Designing a nanobody against a plasmid stabilization protein

The starting design is a nanobody that sits against its target, a plasmid stabilization protein, mainly through two loops. CDR2 runs alongside a target strand, with some support from the framework, while CDR3 reaches toward the neighboring helices.

Target sequence: MDKFQIVLSPNVSKDLDSFSDSVYEKIVLALQTLKDNPFPRGKLIKKIQGTKTNYYRLRVDKYRVFYMLEGTRAVILRILGKKDIERFIRNLN

Starting nanobody: EVQLVESGGGLVQPGGSLTLSCAASGSISSLQNMAWYRQAPGKKRELVAGITKGGLINYMDSVKGRFTISRDNAKNSVYLQMNSLRAEDTAVYYCAANLNYRSSRFGNMDYWGQGTLVTVSS

Here is the predicted structure of the unmutated complex.
Amino acid sequence: MDKFQIVLSPNVSKDLDSFSDSVYEKIVLALQTLKDNPFPRGKLIKKIQGTKTNYYRLRVDKYRVFYMLEGTRAVILRILGKKDIERFIRNLN
Amino acid sequence: EVQLVESGGGLVQPGGSLTLSCAASGSISSLQNMAWYRQAPGKKRELVAGITKGGLINYMDSVKGRFTISRDNAKNSVYLQMNSLRAEDTAVYYCAANLNYRSSRFGNMDYWGQGTLVTVSS
Repeated sequence: MDKFQIVLSPNVSKDLDSFSDSVYEKIVLALQTLKDNPFPRGKLIKKIQGTKTNYYRLRVDKYRVFYMLEGTRAVILRILGKKDIERFIRNLN
Repeated sequence: EVQLVESGGGLVQPGGSLTLSCAASGSISSLQNMAWYRQAPGKKRELVAGITKGGLINYMDSVKGRFTISRDNAKNSVYLQMNSLRAEDTAVYYCAANLNYRSSRFGNMDYWGQGTLVTVSS
């Protein structure tokens, strides 16, 4: 049984639509790993520092999946390439 | 073709709960996404919740935290657990499905059920 549901925020469908088929499939496969364990582990998953709300990011090649946990739900907030990450993190505060 | 049959609608008091079920049959091997829509009298049909074959989920804002969608691929069924029901949730709820492989997964539904009425009233 999966311990967590993967819930997409409204903006994430737009993020996913912007990717090639191969990147899309890699990201969707990586999201499946959050069903069992969405917590920080090595370089794959890190907690974002310096925010009031606990945000996490999952690494998928050059992309980052940002999410938060709400009970047993991993709520996917954005999926961004490296160039967009700094602006996104700055706005979390 | 694909047939979708909803069940579980009914009359419930505010704050109550219902579970909707939808079973898919027919040529179902290529179904990708399943969803619940609702339509209240005089309003446009709106997506309530959707779930991909791989279990990725979307909710409309007003039901987030109160409704839970789930899917059993082995039974080709989708469920909607509705908790903390409000009068505004009164509508005909429709099961829908499509073949869209990519991320615009809930647009352009190919198949629709006939609907099940949910009434939230004192």

All structures and outcomes here are computed predictions, and none has been checked by experiment. Residues are numbered sequentially along each chain, not by an antibody scheme.

In CDR2, Ile57 pairs its backbone with target Ile6 and Leu8, flanked by nonpolar contacts from Leu56 and Tyr59. The backbone of binder Gly54 hydrogen-bonds to target Gln32 and Lys35. Framework Phe67 and Thr68 bond to target Arg73, and framework Ile69 to target Gln5. In CDR3, Arg102 and Ser104 meet target Asp21 and Asp17, respectively. Each variant makes one substitution in the running best, initially this design, and is compared with it.

What happens when R105W puts a large aromatic side chain in CDR3? Predicted binding is essentially unchanged, so the starting design stays. Arg105 only grazes target Ser13, and although tryptophan settles against target Leu8, the added contact brings no clear benefit.

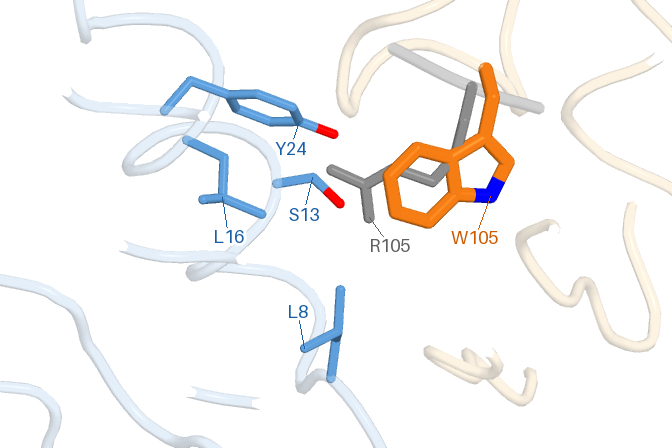
R105W is shown with the old side chain in gray, the new one in orange, and target Leu8, Ser13, Leu16 and Tyr24 in blue. Throughout, dashed lines are the polar contacts of just the one model drawn; the text goes by what most predictions agree on, which may be fewer bonds.

How does R102Q, which removes another CDR3 charge, fare? It is expected to hurt greatly and is dropped. Arg102 forms a salt bridge with target Asp21, hydrogen-bonds to the backbone of Leu16 and Phe19, and lies against Tyr24. With the shorter, neutral glutamine, the nanobody cannot be placed reliably, which suggests that arginine is an anchor.

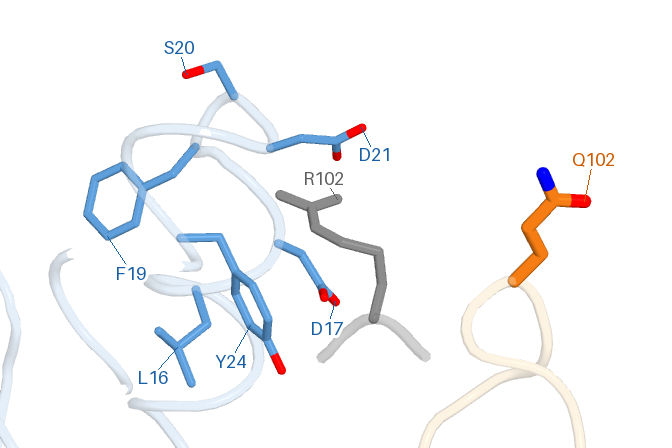
R102Q is laid onto the earlier design's pose, near target Leu16, Phe19, Asp21 and Tyr24.

What does a proline next door, S103P, do? Predicted binding is greatly improved, and this variant becomes the running best. Ser103 skims the surface, whereas proline nestles against target Leu8, Leu16 and Tyr24. Binder Tyr101 also gains packing and a backbone hydrogen bond with Tyr24, and Arg102 adds a salt bridge to target Asp17. The ring probably fills a nonpolar patch while steadying the loop.

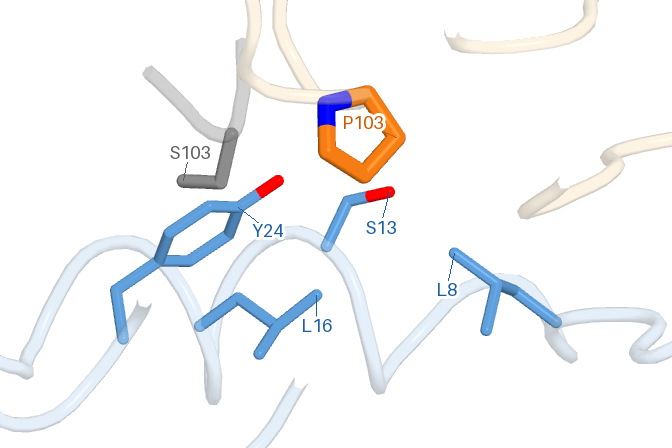
S103P appears near target Leu8, Leu16 and Tyr24, with the old binder laid onto the new pose.

With Pro103 in place, what follows from N58T in CDR2? Predicted binding falls sharply, so asparagine stays. Asn58 brushes target Leu8 and Ser13, and threonine only Leu8. Elsewhere, binder Leu56 gains contact with target Val28, but Phe67 loses its bond to target Arg73 and Arg102 its bridge to target Asp17. The damage may therefore be indirect.

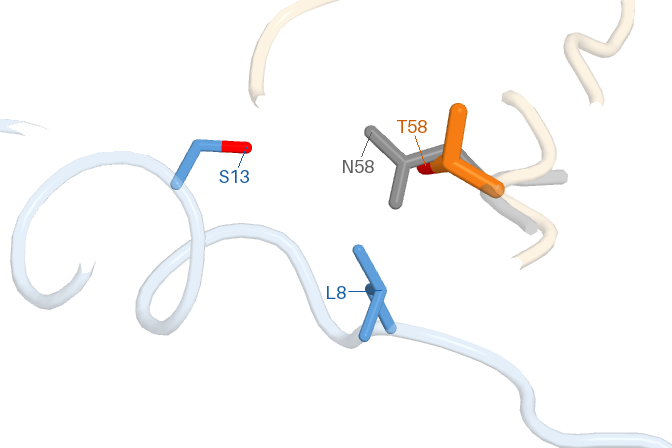
N58T is shown beside target Leu8 and Ser13.

What if R102Y places an aromatic ring in CDR3? This is expected to hurt badly and is not kept. The nanobody adopts a different pose, in which Tyr102 offers just a backbone hydrogen bond to target Tyr24. A neutral ring cannot reproduce arginine's salt bridges to target Asp17 and Asp21, a likely cause of the loss.

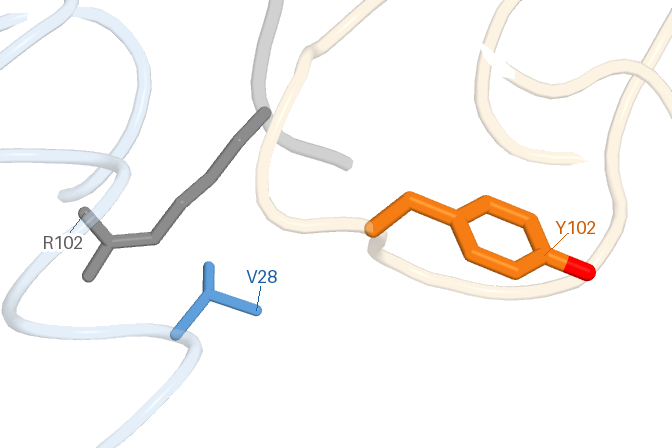
R102Y appears near target Val28, with the old binder laid onto the new pose.

How does swapping isomers in CDR2, L56I, turn out? Predicted binding is much reduced, and leucine remains. Either residue rests against target Ile6 and Leu8, but with isoleucine the framework hydrogen bonds to target Gln5 and Arg73 disappear. Branching closer to the backbone may shift how this stretch sits.

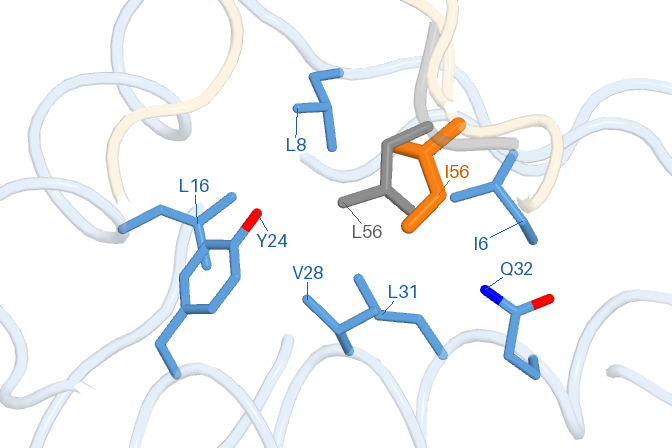
L56I is shown among target residues including Ile6, Leu8, Val28 and Leu31.

What comes of making a CDR2 position acidic with Y59D? The substitution is expected to hurt considerably and is discarded. Tyr59 lies against target Val7 and Arg73, and aspartate trades that packing for a salt bridge to Arg73. Binder Phe67 and Thr68 lose their bonds to that arginine, and binder Lys64 brings a like charge close to it. Binder Tyr101 also loses a hydrogen bond to target Asp21.

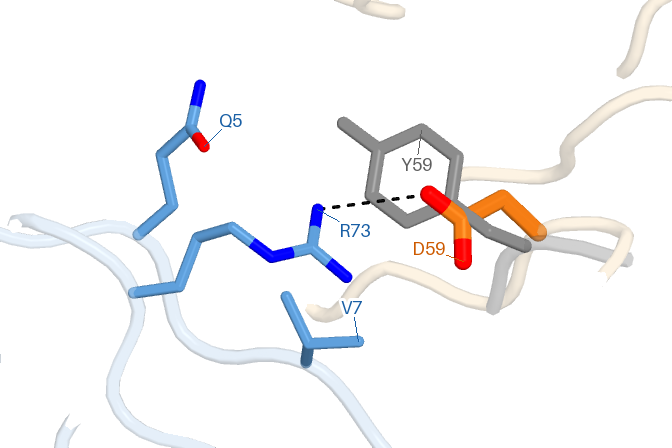
Y59D is shown with target Gln5, Val7 and Arg73.

What about a nonpolar side chain in CDR2, through N58L? Predicted binding drops steeply, leaving the running best as it is. Leucine replaces asparagine's faint contacts with packing against target Pro10, and binder Leu56 reaches target Val28, but framework Ile69 loses its backbone bond to target Gln5. Extra nonpolar contact does not guarantee a better fit.

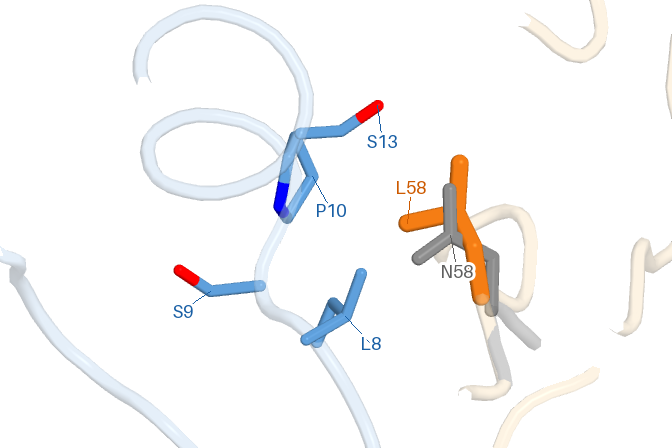
N58L is shown with target Leu8, Ser9, Pro10 and Ser13.

How does the longer acid, Y59E, do in CDR2? It too greatly reduces predicted binding, so tyrosine stays. Glutamate bridges to target Arg73 and binder Asn58 gains a hydrogen bond to target Ser13, yet the framework bonds to target Gln5 and Arg73 are lost. Together, the acids suggest that tyrosine's packing serves this site better than charge pairing does.

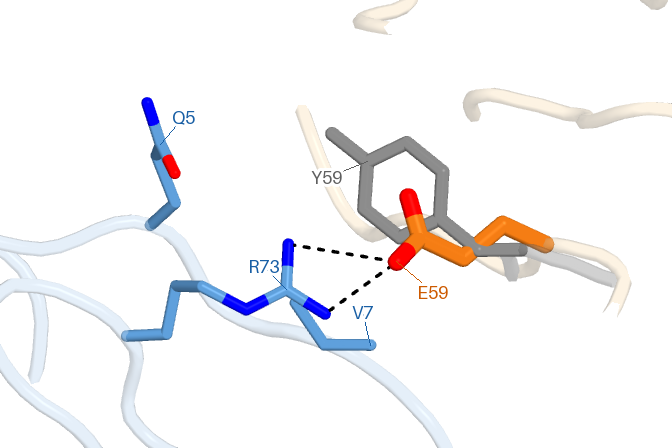
Y59E is shown beside target Gln5, Val7 and Arg73.

What happens when I57N makes a CDR2 side chain polar? It is expected to hurt severely and is set aside. Besides pairing backbones with the target strand, Ile57 presses against target Gln5 and Val7. Asparagine holds no lasting contact, and the pose changes. The backbone pairing may depend on isoleucine's nonpolar surface and preference for strands.

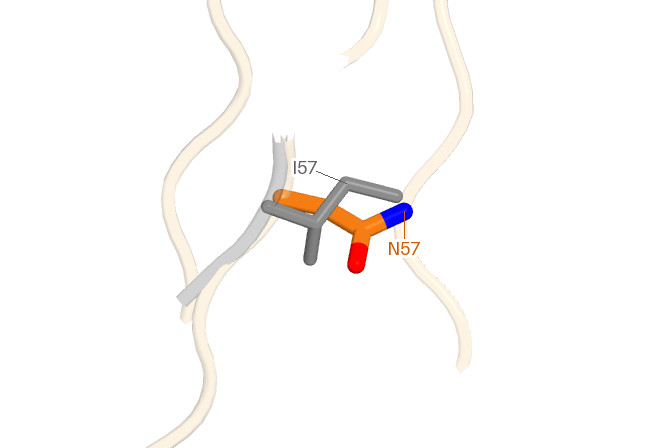
I57N is shown with the old binder laid onto the new pose and no target residue close enough to draw.

What does Y101R, adding a positive charge to CDR3, bring? It is expected to help, and it joins Pro103 in the running best. Arginine gives up tyrosine's packing against target Tyr24 and hydrogen bond to Asp21, keeps the backbone bond to Tyr24, and forms a salt bridge with target Glu25. Matching this acidic surface plausibly outweighs the lost ring contact.

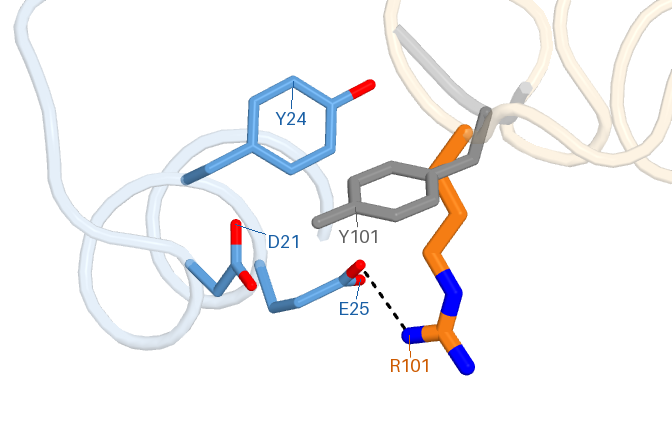
Y101R is shown with target Asp21, Tyr24 and Glu25.

What if G55Y gives a CDR2 glycine a bulky ring? Predicted binding stays about level, and glycine is retained. Gly55 lightly touches target Ile6 and Lys35. Tyrosine adds only a glancing contact with target Gln32, while binder Gly54 loses its backbone bond to Lys35.

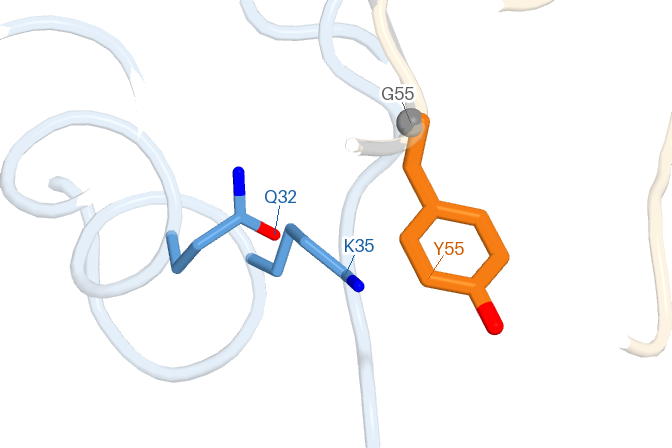
G55Y is shown near target Gln32 and Lys35.

And G55I at the same spot? Predicted binding is reduced, so glycine again stays. Isoleucine keeps the faint contacts with target Ile6 and Lys35, and binder Gly54 loses the same bond as with tyrosine. The contacts do not explain why this variant fares worse than that one.

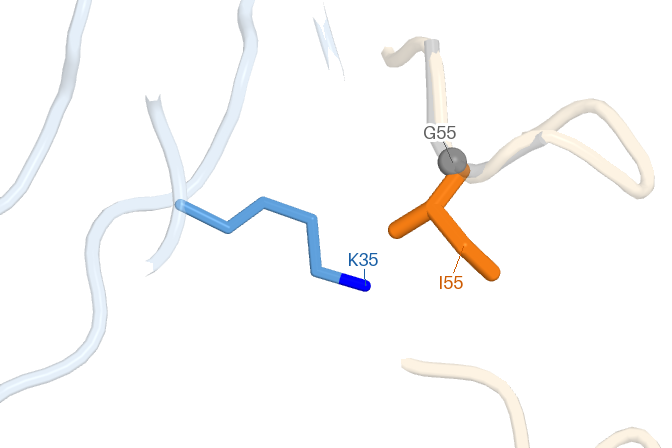
G55I is shown beside target Lys35.

How does CDR2 respond to the largest side chain, with N58W? The change is expected to hurt greatly and is not carried forward. Tryptophan merely skims target Leu8 and Pro10, and binder Arg102 loses its bridge to target Asp17. Since threonine, leucine and tryptophan all fare poorly, Asn58 may support the binder's local shape, though its own slight contacts cannot establish that.

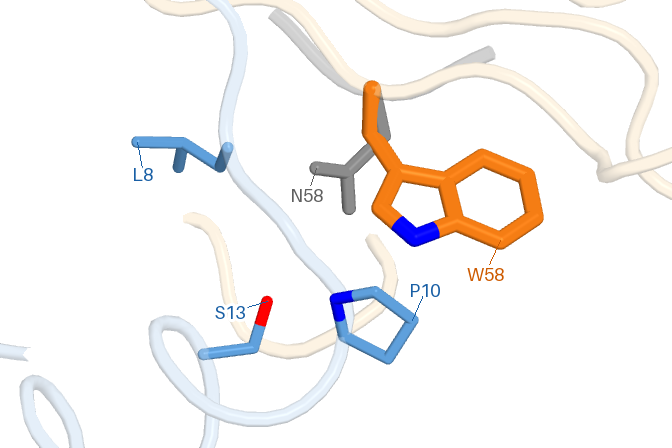
N58W is shown with target Leu8, Pro10 and Ser13.

What results from histidine in CDR3, through R102H? Predicted binding is far weaker, and arginine remains. Histidine still meets target Tyr24 and bonds to the Leu16 backbone, but lacks the bond to Phe19 and the bridges to Asp17 and Asp21. As with glutamine and tyrosine, arginine's combination of reach and charge seems to be what is missing.

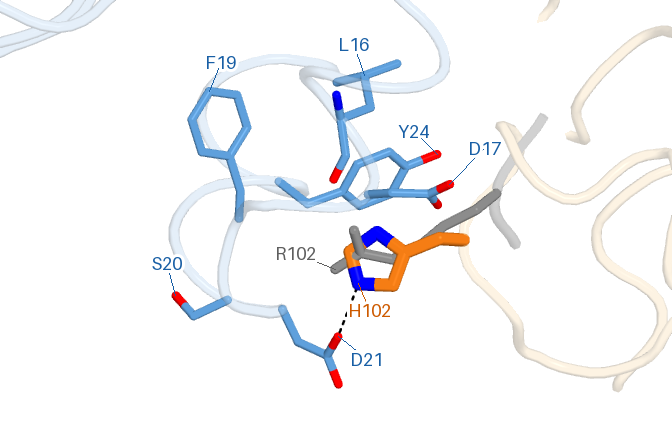
R102H is shown near target Leu16, Asp17, Phe19, Asp21 and Tyr24.

What does enlarging a CDR3 serine with S104H do? It strongly reduces predicted binding and is left out. Histidine preserves serine's hydrogen bond to target Asp17, adds one to Tyr24, and lies against Ser13, Leu16, Asp17 and Tyr24. Binder Arg105 now bridges to Asp17 in place of Arg102, and binder Gly54 loses its bond to target Gln32. The larger ring may disturb a better arrangement of its neighbors.

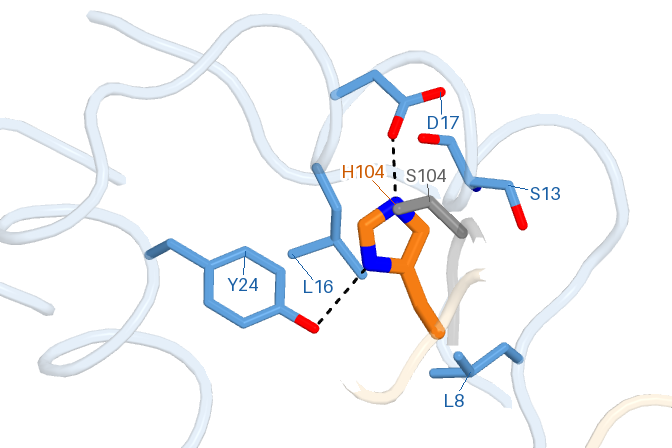
S104H appears near target Ser13, Leu16, Asp17 and Tyr24, with the old binder laid onto the new pose.

The best design overall carries S103P and Y101R. Its interface is modelled with confidence, and its predicted binding is greatly improved over the start.

Final nanobody: EVQLVESGGGLVQPGGSLTLSCAASGSISSLQNMAWYRQAPGKKRELVAGITKGGLINYMDSVKGRFTISRDNAKNSVYLQMNSLRAEDTAVYYCAANLNRRPSRFGNMDYWGQGTLVTVSS

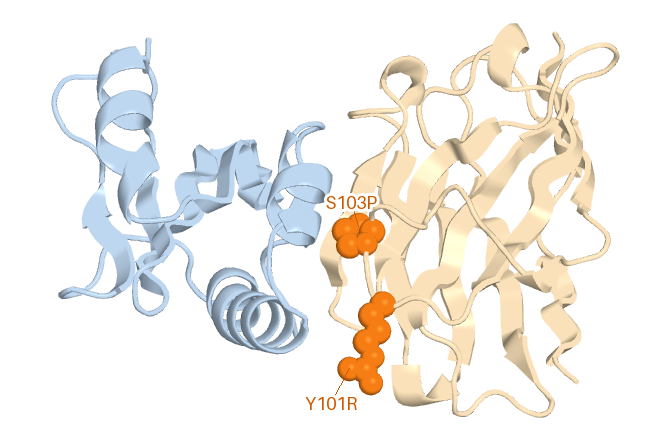
The whole final complex shows the target in pale blue, the binder in pale orange, and the side chains that differ from the start as orange spheres.

Against this target, the predictions favor a binder that grips both the strand and the acidic helical surface. Along the strand, they favor nonpolar Leu56 and Ile57 and aromatic Tyr59, with Asn58 retained and backbone bonds from Gly54, Phe67 and Ile69 intact. In CDR3, they favor arginine at 101 for target Glu25, arginine at 102 for target Asp17 and Asp21, proline at 103 for the patch formed by target Leu8, Leu16 and Tyr24, and a small, polar serine at 104. Aromatic bulk at binder position 55 or 105 offers no clear gain. The predictions disfavor replacing Arg102 or Asn58, as well as isoleucine at 55 or 56, asparagine at 57, acids at 59 and histidine at 104. A new contact is best judged together with what the rest of the interface gives up for it.